# Fitting a nanobody to a 14-3-3 surface

The surface this nanobody covers is built mostly from helices, with greasy side chains lying among charged and polar ones. It belongs to our target, a 14-3-3 domain-containing protein from Protostomia.

Target sequence: MSSSMSGWLTSSNISGREDLVHIAKLAEQAERYDDMATAMKAVTEKGQELGNEERNLLSVAYKNVVGARRSSWRVISSIESKTEGSERKQSMAKEYRQKIESELQRICKEVLTFSTSI

Starting nanobody: EVQLVESGGGLVQPGGSLRLSCAASGFTFSKYEMSWVRQAPGKGLEWVATILGPNIYTDYVDSVKGRFTISRDNAKKSLYLQMNSLRAEDTAVYYCAKGKSFVPGLDYDYRGQGTLVTVSS

The two are predicted to dock like this:
């Protein structure tokens, strides 16, 4: 799923720094924060220091992306604890919670990479 | 060798404030999420707050939201917890924790010796 935005950027020939920032702003207006994060991650990969606007866009994108996964994690964790009477349903909730945890771990690694680079 | 040394605990009246500090060494501080966890007398460990980057992401357990602020200074390899409007239920040993997991579980690589915060009339 995360690779679909990167594929679209490539197929649309969107690779310039200014164009990526513009796409990130469009994604913000559309409340598509995963796309916004992908665009701003691509900006960081250009290797140049970020300006104030770019740092803000990066921060907004990742706060929303992390927040959404943490919210999802809390919902699934609650359901998991309430299904202790059904081994199969509890096992499915646990597996899904772990999928969300894996997404969070990946996103957090990205955030820490930006903090080291900046 | 990873070391985490907490300081700043003490005795304070309800409504008071304290600022905890954690000095880190033995790892590249800026590359890791850092957390505060606490253990009240006779209870298990409770996650309090996590910070990923200085200005990117922080999160808190509901009971401390609006009262506590986690921060870090990567240049000084230091983690902080500003605690305001303290309550008796905040009494605990507070630990600085180096994580490898963002999710609020208690699966941390390292934890310091802790600093005692006592909130009492």
């Amino acid at each position: 799923m995360s690779s679909s935005m990167s594929g679209w950027l490539t197929s649309s020939n969107i690779s310039g720094r200014e164009d990526l920032v513009h796409i990130a702003k469009l994604a913000e207006q559309a409340e598509r924060y995963d796309d916004m994060a992908t665009a701003m991650k691509a900006v960081t990969e250009k290797g140049q220091e970020l300006g104030n606007e770019e740092r803000n866009l990066l921060s907004v994108a990742y706060k929303n992306v992390v927040g959404a996964r943490r919210s999802s994690w809390r919902v699934i964790s609650s359901i998991e604890s309430k299904t202790e009477g059904s081994e199969r349903k509890q096992s499915m909730a646990k597996e899904y919670r772990q999928k969300i945890e894996s997404e969070l771990q990946r996103i957090c690694k990205e955030v820490l990479t930006f903090s080291t680079s900046i | 060798e990873v070391q985490l040394v907490e300081s700043g605990g003490g005795l304070v009246q309800p409504g008071g404030s304290l600022r905890l500090s954690c000095a880190a060494s033995g790892f590249t501080f800026s590359k890791y999420e850092m957390s505060w966890v606490r253990q009240a007398p006779g209870k298990g460990l409770e996650w309090v707050a996590t910070i990923l980057g200085p200005n990117i992401y922080t999160d808190y357990v509901d009971s401390v939201k609006g009262r506590f602020t986690i921060s870090r200074d990567n240049a000084k390899k230091s983690l902080y917890l500003q605690m305001n409007s303290l309550r008796a239920e905040d009494t605990a040993v507070y630990y600085c924790a180096k994580g490898k997991s963002f999710v609020p579980g208690l699966d941390y690589d390292y934890r310091g010796q802790g600093t005692l915060v006592t909130v009492s009339s």

Every structure and outcome here is computed, not measured. Each mutant is compared with the working design, the best so far, and its swaps are dropped unless we say they are kept. Swaps are always in the binder, mainly its binding loops, or CDRs. Numbering runs sequentially along each chain, without an antibody scheme.

## 1. Leu52 to Val, Tyr57 to Phe

In CDR2, Leu52 rests on the target's Cys108 and Val111, while Tyr57 lies against target Lys63 and Val66 and hydrogen-bonds to Arg70. Could these swaps give a tighter hold?

Prediction: No, a far looser hold. No reliable pose emerges. Lost leucine reach or the missing tyrosine hydroxyl could be responsible.

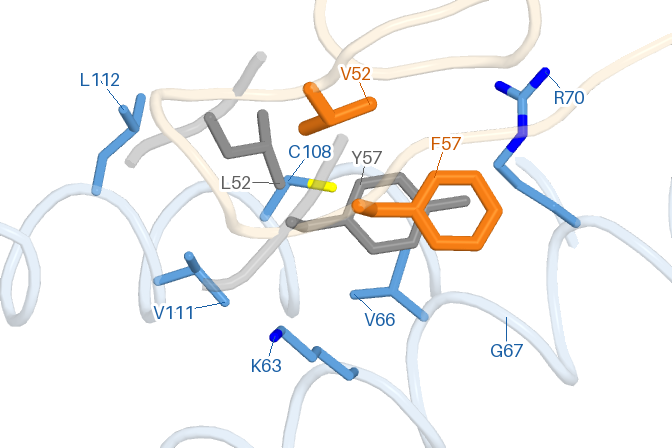
Tyr57 to Phe and Leu52 to Val (old side chains gray, new orange), with target Lys63, Arg70 and Cys108 in blue. Here and below, any dashes link polar atoms that lie close in one sampled model; the text goes by what most predictions agree on, which may be fewer bonds.

## 2. Asn55 to Val, Tyr57 to Asn

Asn55 in CDR2 has a backbone hydrogen bond with target Ser59, and Tyr57 covers target Lys63 and Val66. Is the binder improved by these swaps?

Prediction: It appears not; binding worsens sharply. The mutant cannot be placed with confidence, perhaps because asparagine cannot replace a broad aromatic ring.

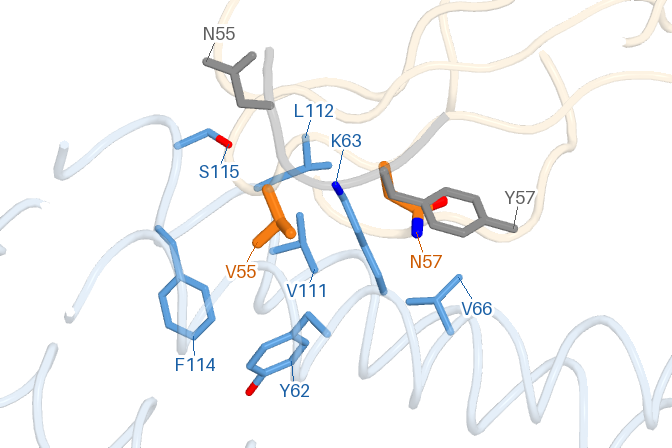
Tyr57 to Asn and Asn55 to Val, laid onto the earlier pose beside target Tyr62, Lys63 and Val66.

## 3. Gly53 to Leu, Asn55 to Gly

Gly53 in CDR2 only grazes target Ser115, while Asn55 bonds to target Ser59. Would leucine and glycine be an upgrade?

Prediction: Yes, an upgrade for binding, and both swaps are kept. Leu53 reaches the target's Phe114, Ser115 and Ile118, while Gly55 gives up the hydrogen bond. Newly buried greasy surface probably helps, though neither swap is tested alone.

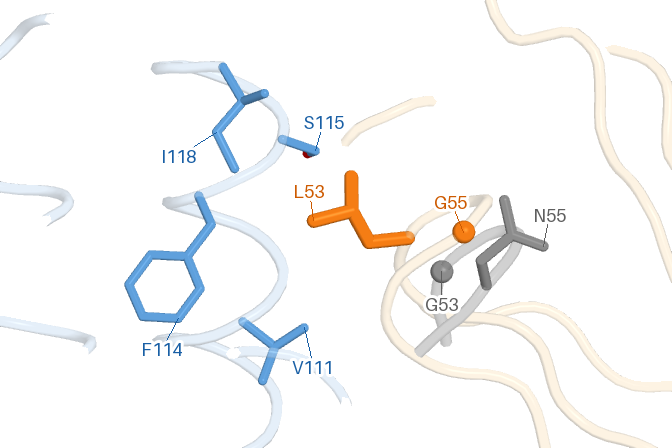
Gly53 to Leu and Asn55 to Gly, with target Phe114, Ser115 and Ile118.

## 4. Glu33 to Phe, Tyr57 to Gln, Pro104 to Trp

Glu33 in CDR1 meets target Cys108, Tyr57 covers target Tyr62, Lys63 and Val66, and Pro104 in CDR3 touches target Trp73. What do these swaps do to affinity?

Prediction: They lower it greatly, leaving no dependable pose. Crowding by the new rings and loss of the tyrosine are both plausible causes.

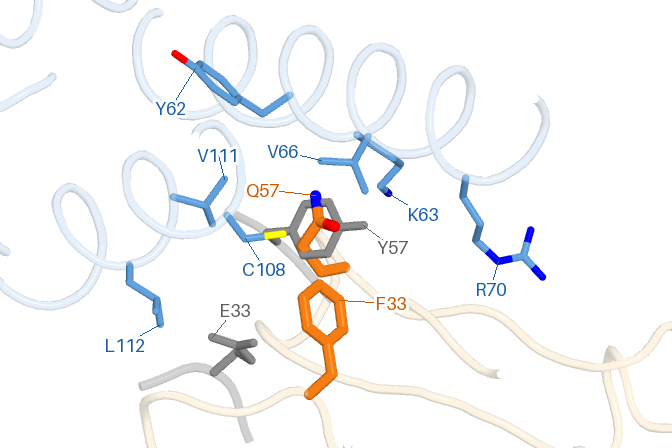
Tyr57 to Gln and Glu33 to Phe, with target Tyr62, Val66 and Cys108.

## 5. Gly55 to Phe, Ile56 to Leu

Gly55 skims target Ser59. Ile56 has a backbone hydrogen bond with that serine and leans on target Arg55 and Leu58. Are these swaps likely to harm binding?

Prediction: Yes, likely very harmful. The binder's placement becomes uncertain. The loop may need glycine's flexibility, isoleucine's shape, or both.

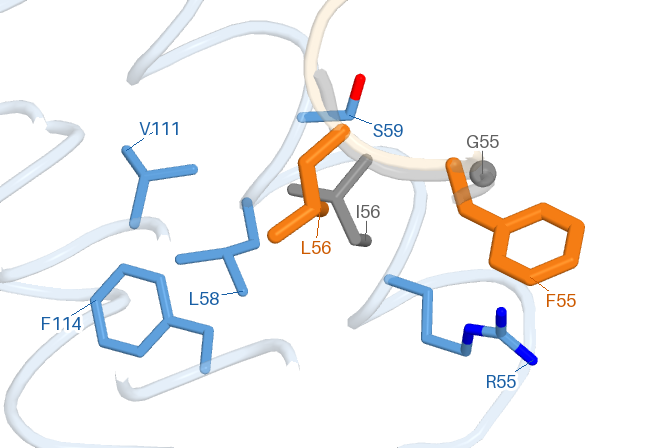
Ile56 to Leu and Gly55 to Phe, with target Arg55, Leu58 and Ser59.

## 6. Ser101 to Thr, Phe102 to Leu

In CDR3, Ser101 brushes target Arg70, while Phe102 presses on target Arg70, Leu104 and Cys108. Is binding tightened or loosened?

Prediction: Tightened, by the look of it, so both swaps are kept. Both new residues make backbone hydrogen bonds with target Arg70, and Leu102 still touches Cys108. The pair may seat the backbone better against the arginine, a good hydrogen-bond donor.

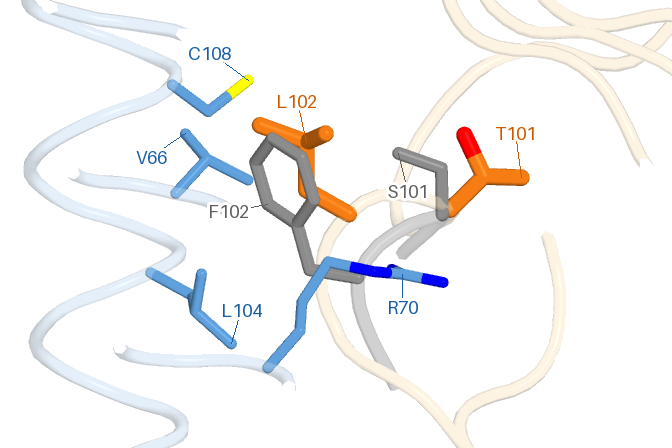
Phe102 to Leu and Ser101 to Thr, with target Arg70, Leu104 and Cys108.

## 7. Leu53 to Val, Val103 to Ile

Leu53 covers target Phe114, Ser115 and Ile118, and Val103 in CDR3 meets target Glu101, Leu104 and Gln105. Could these swaps tighten the hold?

Prediction: No, the hold stays similar. Val53 contacts target Val111, Leu112 and Ser115, Ile103 adds target Trp73, and binder Glu33 gains a salt bridge to target Arg70. These gains may simply offset the leucine's lost contacts.

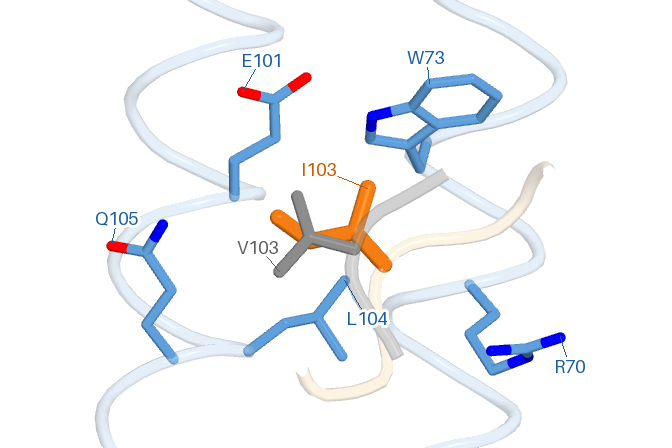
Val103 to Ile, with target Trp73, Glu101, Leu104 and Gln105.

## 8. Leu102 to Pro, Val103 to Ile, Leu106 to Val

In CDR3, Leu102 contacts target Arg70 and Cys108. Val103 sits against target Gln105 and its neighbors, while Leu106 hardly reaches that glutamine. Do these swaps improve the binder?

Prediction: It appears not; binding worsens greatly. Without a trustworthy pose, contacts cannot explain why, though the combination may distort the loop.

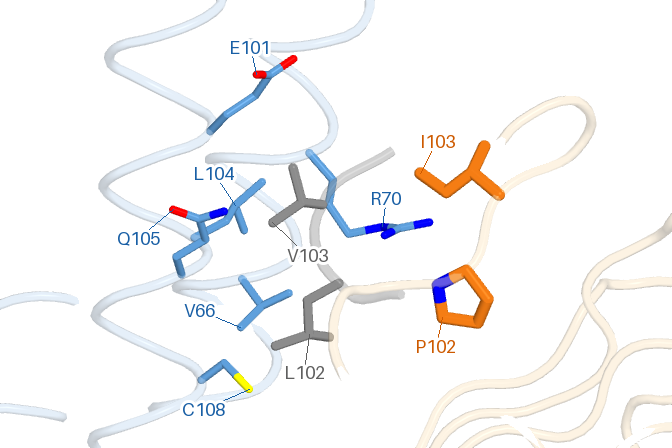
Val103 to Ile and Leu102 to Pro, laid onto the earlier pose beside target Arg70, Leu104 and Cys108.

## 9. Glu33 to Gln, Gly55 to Ala, Leu102 to Ile

Glu33 lightly touches target Cys108 and Leu112, Gly55 skims target Ser59, and Leu102 contacts target Arg70 and Cys108. Suppose we swap all three: is that an upgrade for binding?

Prediction: No, a large downgrade. Gln33 has no stable contact and Ala55 makes little. Ile102 meets target Cys108, Lys109 and Leu112 but loses the backbone bond to Arg70, suggesting that CDR3 has slipped.

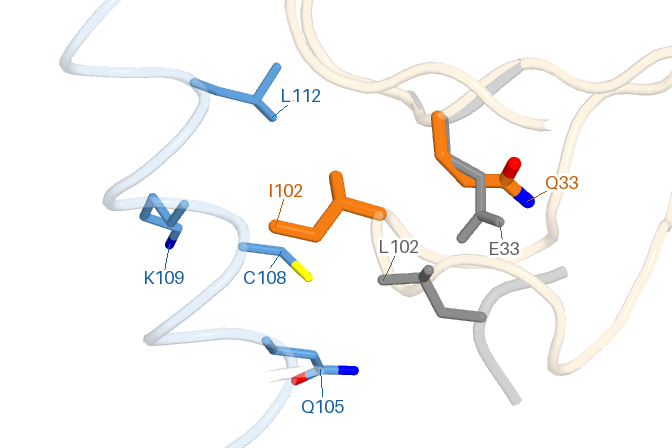
Leu102 to Ile and Glu33 to Gln, with the old binder laid onto the new pose beside target Cys108, Lys109 and Leu112.

## 10. Ile56 to Phe, Pro104 to Leu

Ile56 touches target Arg55, Leu58 and Ile118 and bonds to Ser59. Pro104 rests on target Arg70 and Trp73. What happens to affinity?

Prediction: It falls steeply. Phe56 reaches target Tyr62, Val111 and Phe114 but loses the hydrogen bond, and Leu104 meets target Trp73 and Glu101. The pose shifts, so the extra bulk may buy new contacts at the expense of overall fit.

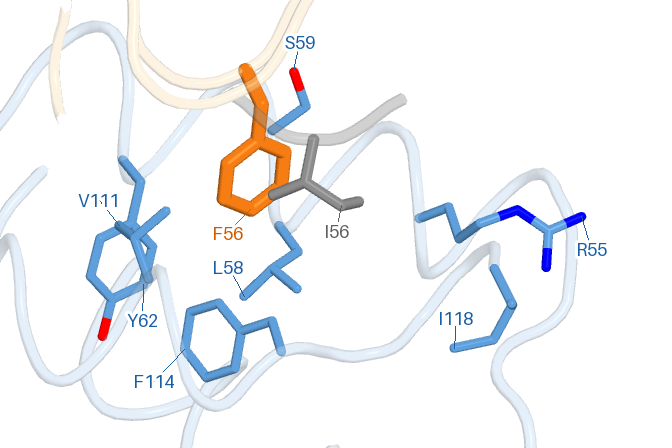
Ile56 to Phe, with target Leu58, Ser59, Tyr62 and Phe114.

## 11. Glu33 to Thr, Leu53 to Gly

Glu33 grazes target Cys108 and Leu112, while Leu53 covers target Phe114, Ser115 and Ile118. Are these swaps likely to hurt binding?

Prediction: Yes, badly. No convincing pose remains. Glycine has no side chain to cover that greasy patch, a likely cause, although Thr33 may contribute.

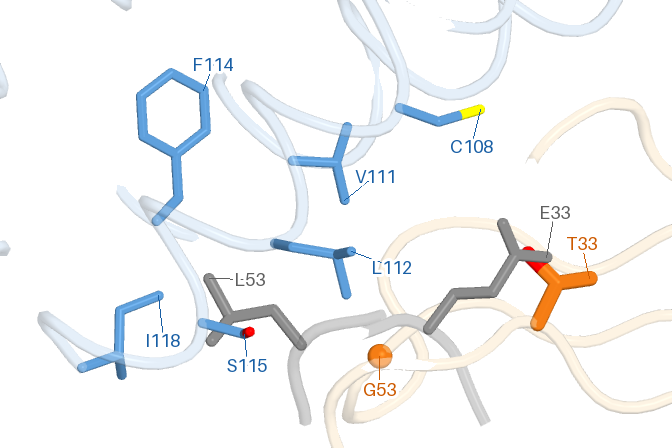
Leu53 to Gly and Glu33 to Thr, with target Cys108, Phe114 and Ile118.

## 12. Ser30 to Trp, Tyr57 to Leu

Ser30 in CDR1 just reaches target Leu112, and Tyr57 lies across target Tyr62, Lys63 and Val66. Do these swaps tighten or loosen binding?

Prediction: Much loosened, by the look of it, with no clear pose. Greasiness alone may not replace the tyrosine, or the tryptophan may not fit.

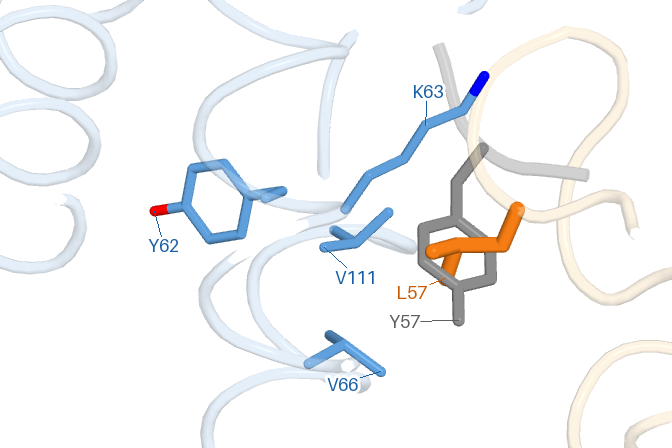
Tyr57 to Leu, with target Tyr62, Lys63 and Val66.

## 13. Glu33 to Val, Leu52 to Ile, Leu102 to Pro

All three face target Cys108, Glu33 only marginally. Leu52 also touches target Val111 and Leu112, and Leu102 bonds to target Arg70. Could these swaps give a tighter hold?

Prediction: Yes, a tighter hold, and all three are kept. Val33 settles against target Cys108, and Ile52 retains the leucine's partners. Pro102 keeps the backbone bond and adds packing against target Arg70 and Leu104. A snugger, uncharged cover for this greasy patch may explain the gain. Pro102 also appears in mutant 8, so the accompanying swaps evidently matter.

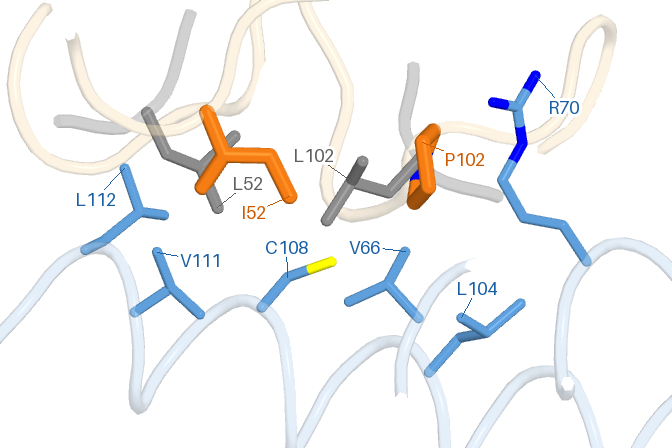
Leu102 to Pro and Leu52 to Ile, with target Arg70, Leu104, Cys108 and Val111.

## 14. Ile52 to Leu, Leu106 to Gly

Ile52 covers target Cys108, Val111 and Leu112, and Leu106 now touches target Glu101. Is the binder improved by these swaps?

Prediction: It appears not; binding hardly changes. Leu52 drops target Leu112 and Gly106 makes no lasting contact. Binder Pro102 loses its bond to target Arg70, but fresh CDR3 packing against target Leu104 and Trp73 may compensate.

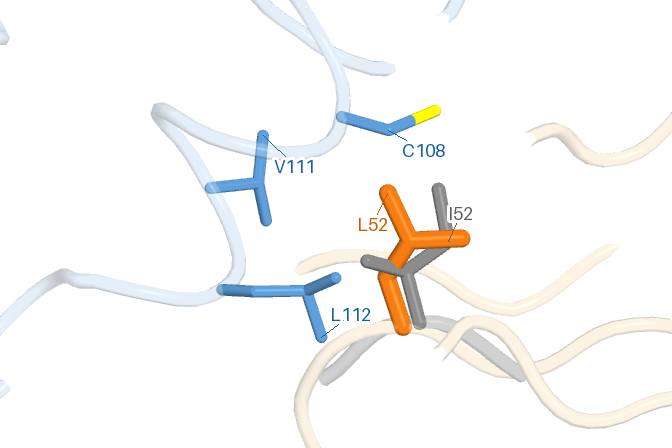
Ile52 to Leu, with target Cys108, Val111 and Leu112.

## 15. Lys31 to Met, Tyr57 to Glu

Lys31 in CDR1 brushes target Leu112, while Tyr57 covers target Lys63 and Val66 and bonds to Arg70. Would methionine and glutamate be an upgrade for binding?

Prediction: No, a severe downgrade, without a credible pose. Glutamate complements the nearby positive charges, but probably cannot replace the ring's packing.

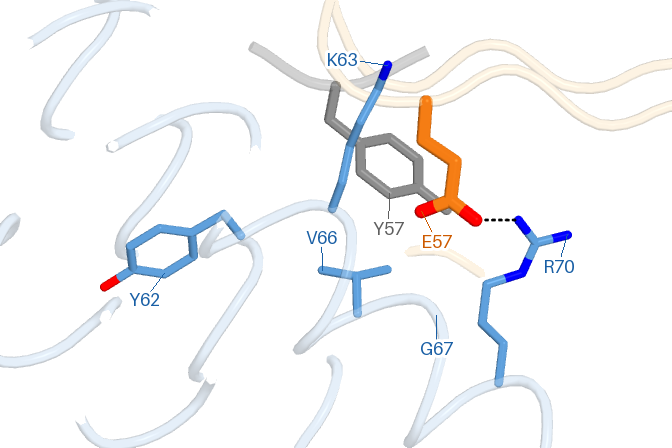
Tyr57 to Glu, with target Lys63, Val66 and Arg70.

## 16. Val33 to Glu, Asp59 to Trp

Val33 sits on target Cys108, and Asp59 in CDR2 forms a salt bridge with target Arg70. What do these swaps do to affinity?

Prediction: They lower it sharply, and the pose is unresolved. Earlier working designs tolerate Glu33, so suspicion falls on replacing the salt bridge with a bulky ring.

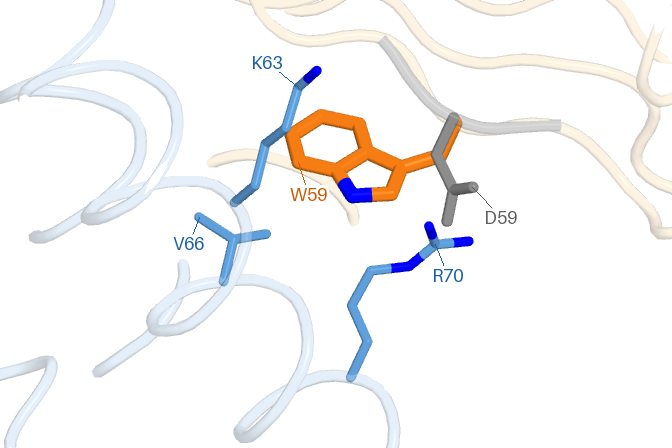
Asp59 to Trp, laid onto the earlier pose beside target Lys63, Val66 and Arg70.

## 17. Ser30 to Thr, Ile56 to Met

Ser30 grazes target Leu112, while Ile56 touches target Leu58 and Ile118 and bonds to Ser59. Is this pair of swaps likely to harm binding?

Prediction: Yes, likely harmful. Thr30 stays peripheral. Met56 keeps the backbone bond but trades target Ile118 for packing on Ser59 and Val111. The site may prefer isoleucine's compact branching to a flexible chain.

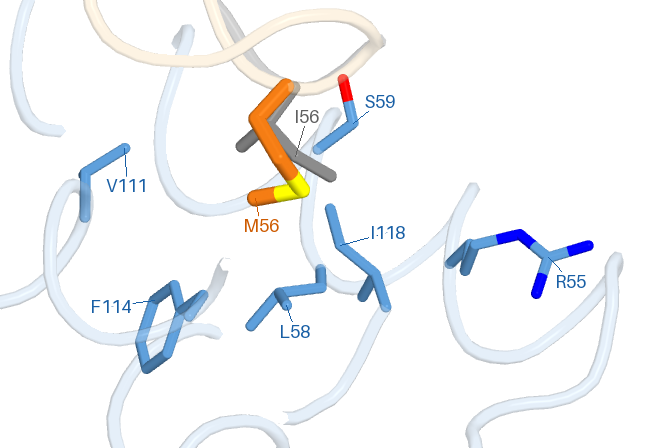
Ile56 to Met, with target Leu58, Ser59, Val111 and Ile118.

## 18. Ser30 to Ile, Leu106 to Asp

Ser30 skims target Leu112, and Leu106 leans on target Glu101. With these swaps, is binding tightened or loosened?

Prediction: Seemingly neither. Ile30 adds little contact. Asp106 gains a salt bridge to target Arg97 and a hydrogen bond to Gln98, perhaps offset by repulsion from target Glu101.

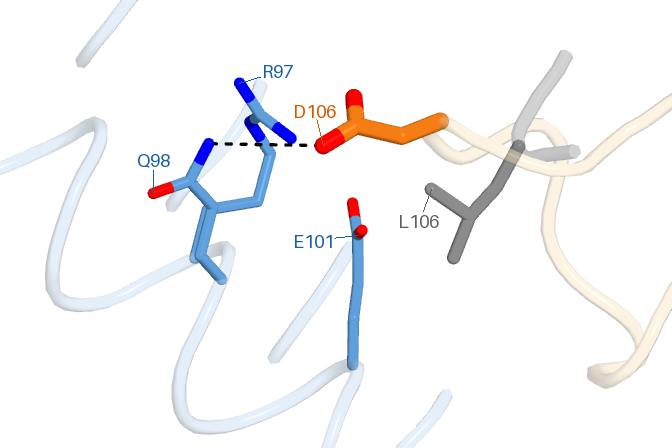
Leu106 to Asp, with target Arg97, Gln98 and Glu101.

## What this target wants

The best design is mutant 13, which also carries the gains of mutants 3 and 6. It is predicted to bind far better than the start, with a confidently modelled interface.

Final sequence: EVQLVESGGGLVQPGGSLRLSCAASGFTFSKYVMSWVRQAPGKGLEWVATIILPGIYTDYVDSVKGRFTISRDNAKKSLYLQMNSLRAEDTAVYYCAKGKTPVPGLDYDYRGQGTLVTVSS

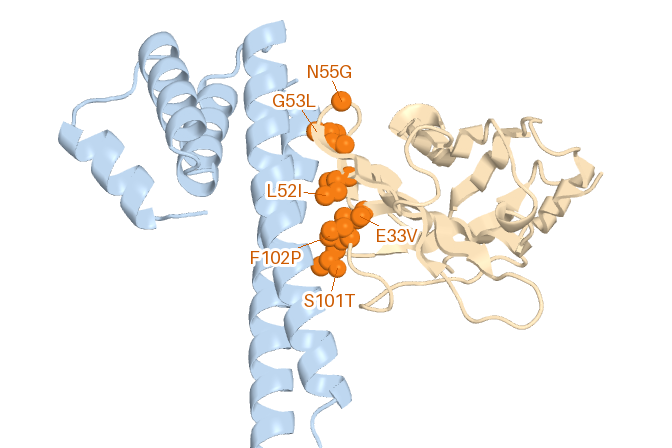
The final complex, with the target pale blue, the binder pale orange and side chains that differ from the start as orange spheres.

The predictions favor aliphatic side chains over the target's greasy stretch from Leu104 to Ile118: the binder's Val33, Ile or Leu at 52, Leu53, Ile56 and Pro102. Gly55 and Thr101 accompany them, and since the swaps arrive in groups, the credit is shared.

They also favor surrounding target Arg70 with the binder's Asp59 charge, Tyr57 hydrogen bond, CDR3 backbone and framework Trp47. Binder positions 30 and 106 look more forgiving.

Finally, the predictions argue against replacing the binder's Tyr57, Ile56 or Asp59, enlarging Gly55, or stripping the side chain from position 53. Every mutant that does so fares worse than its working design, though always with other swaps alongside.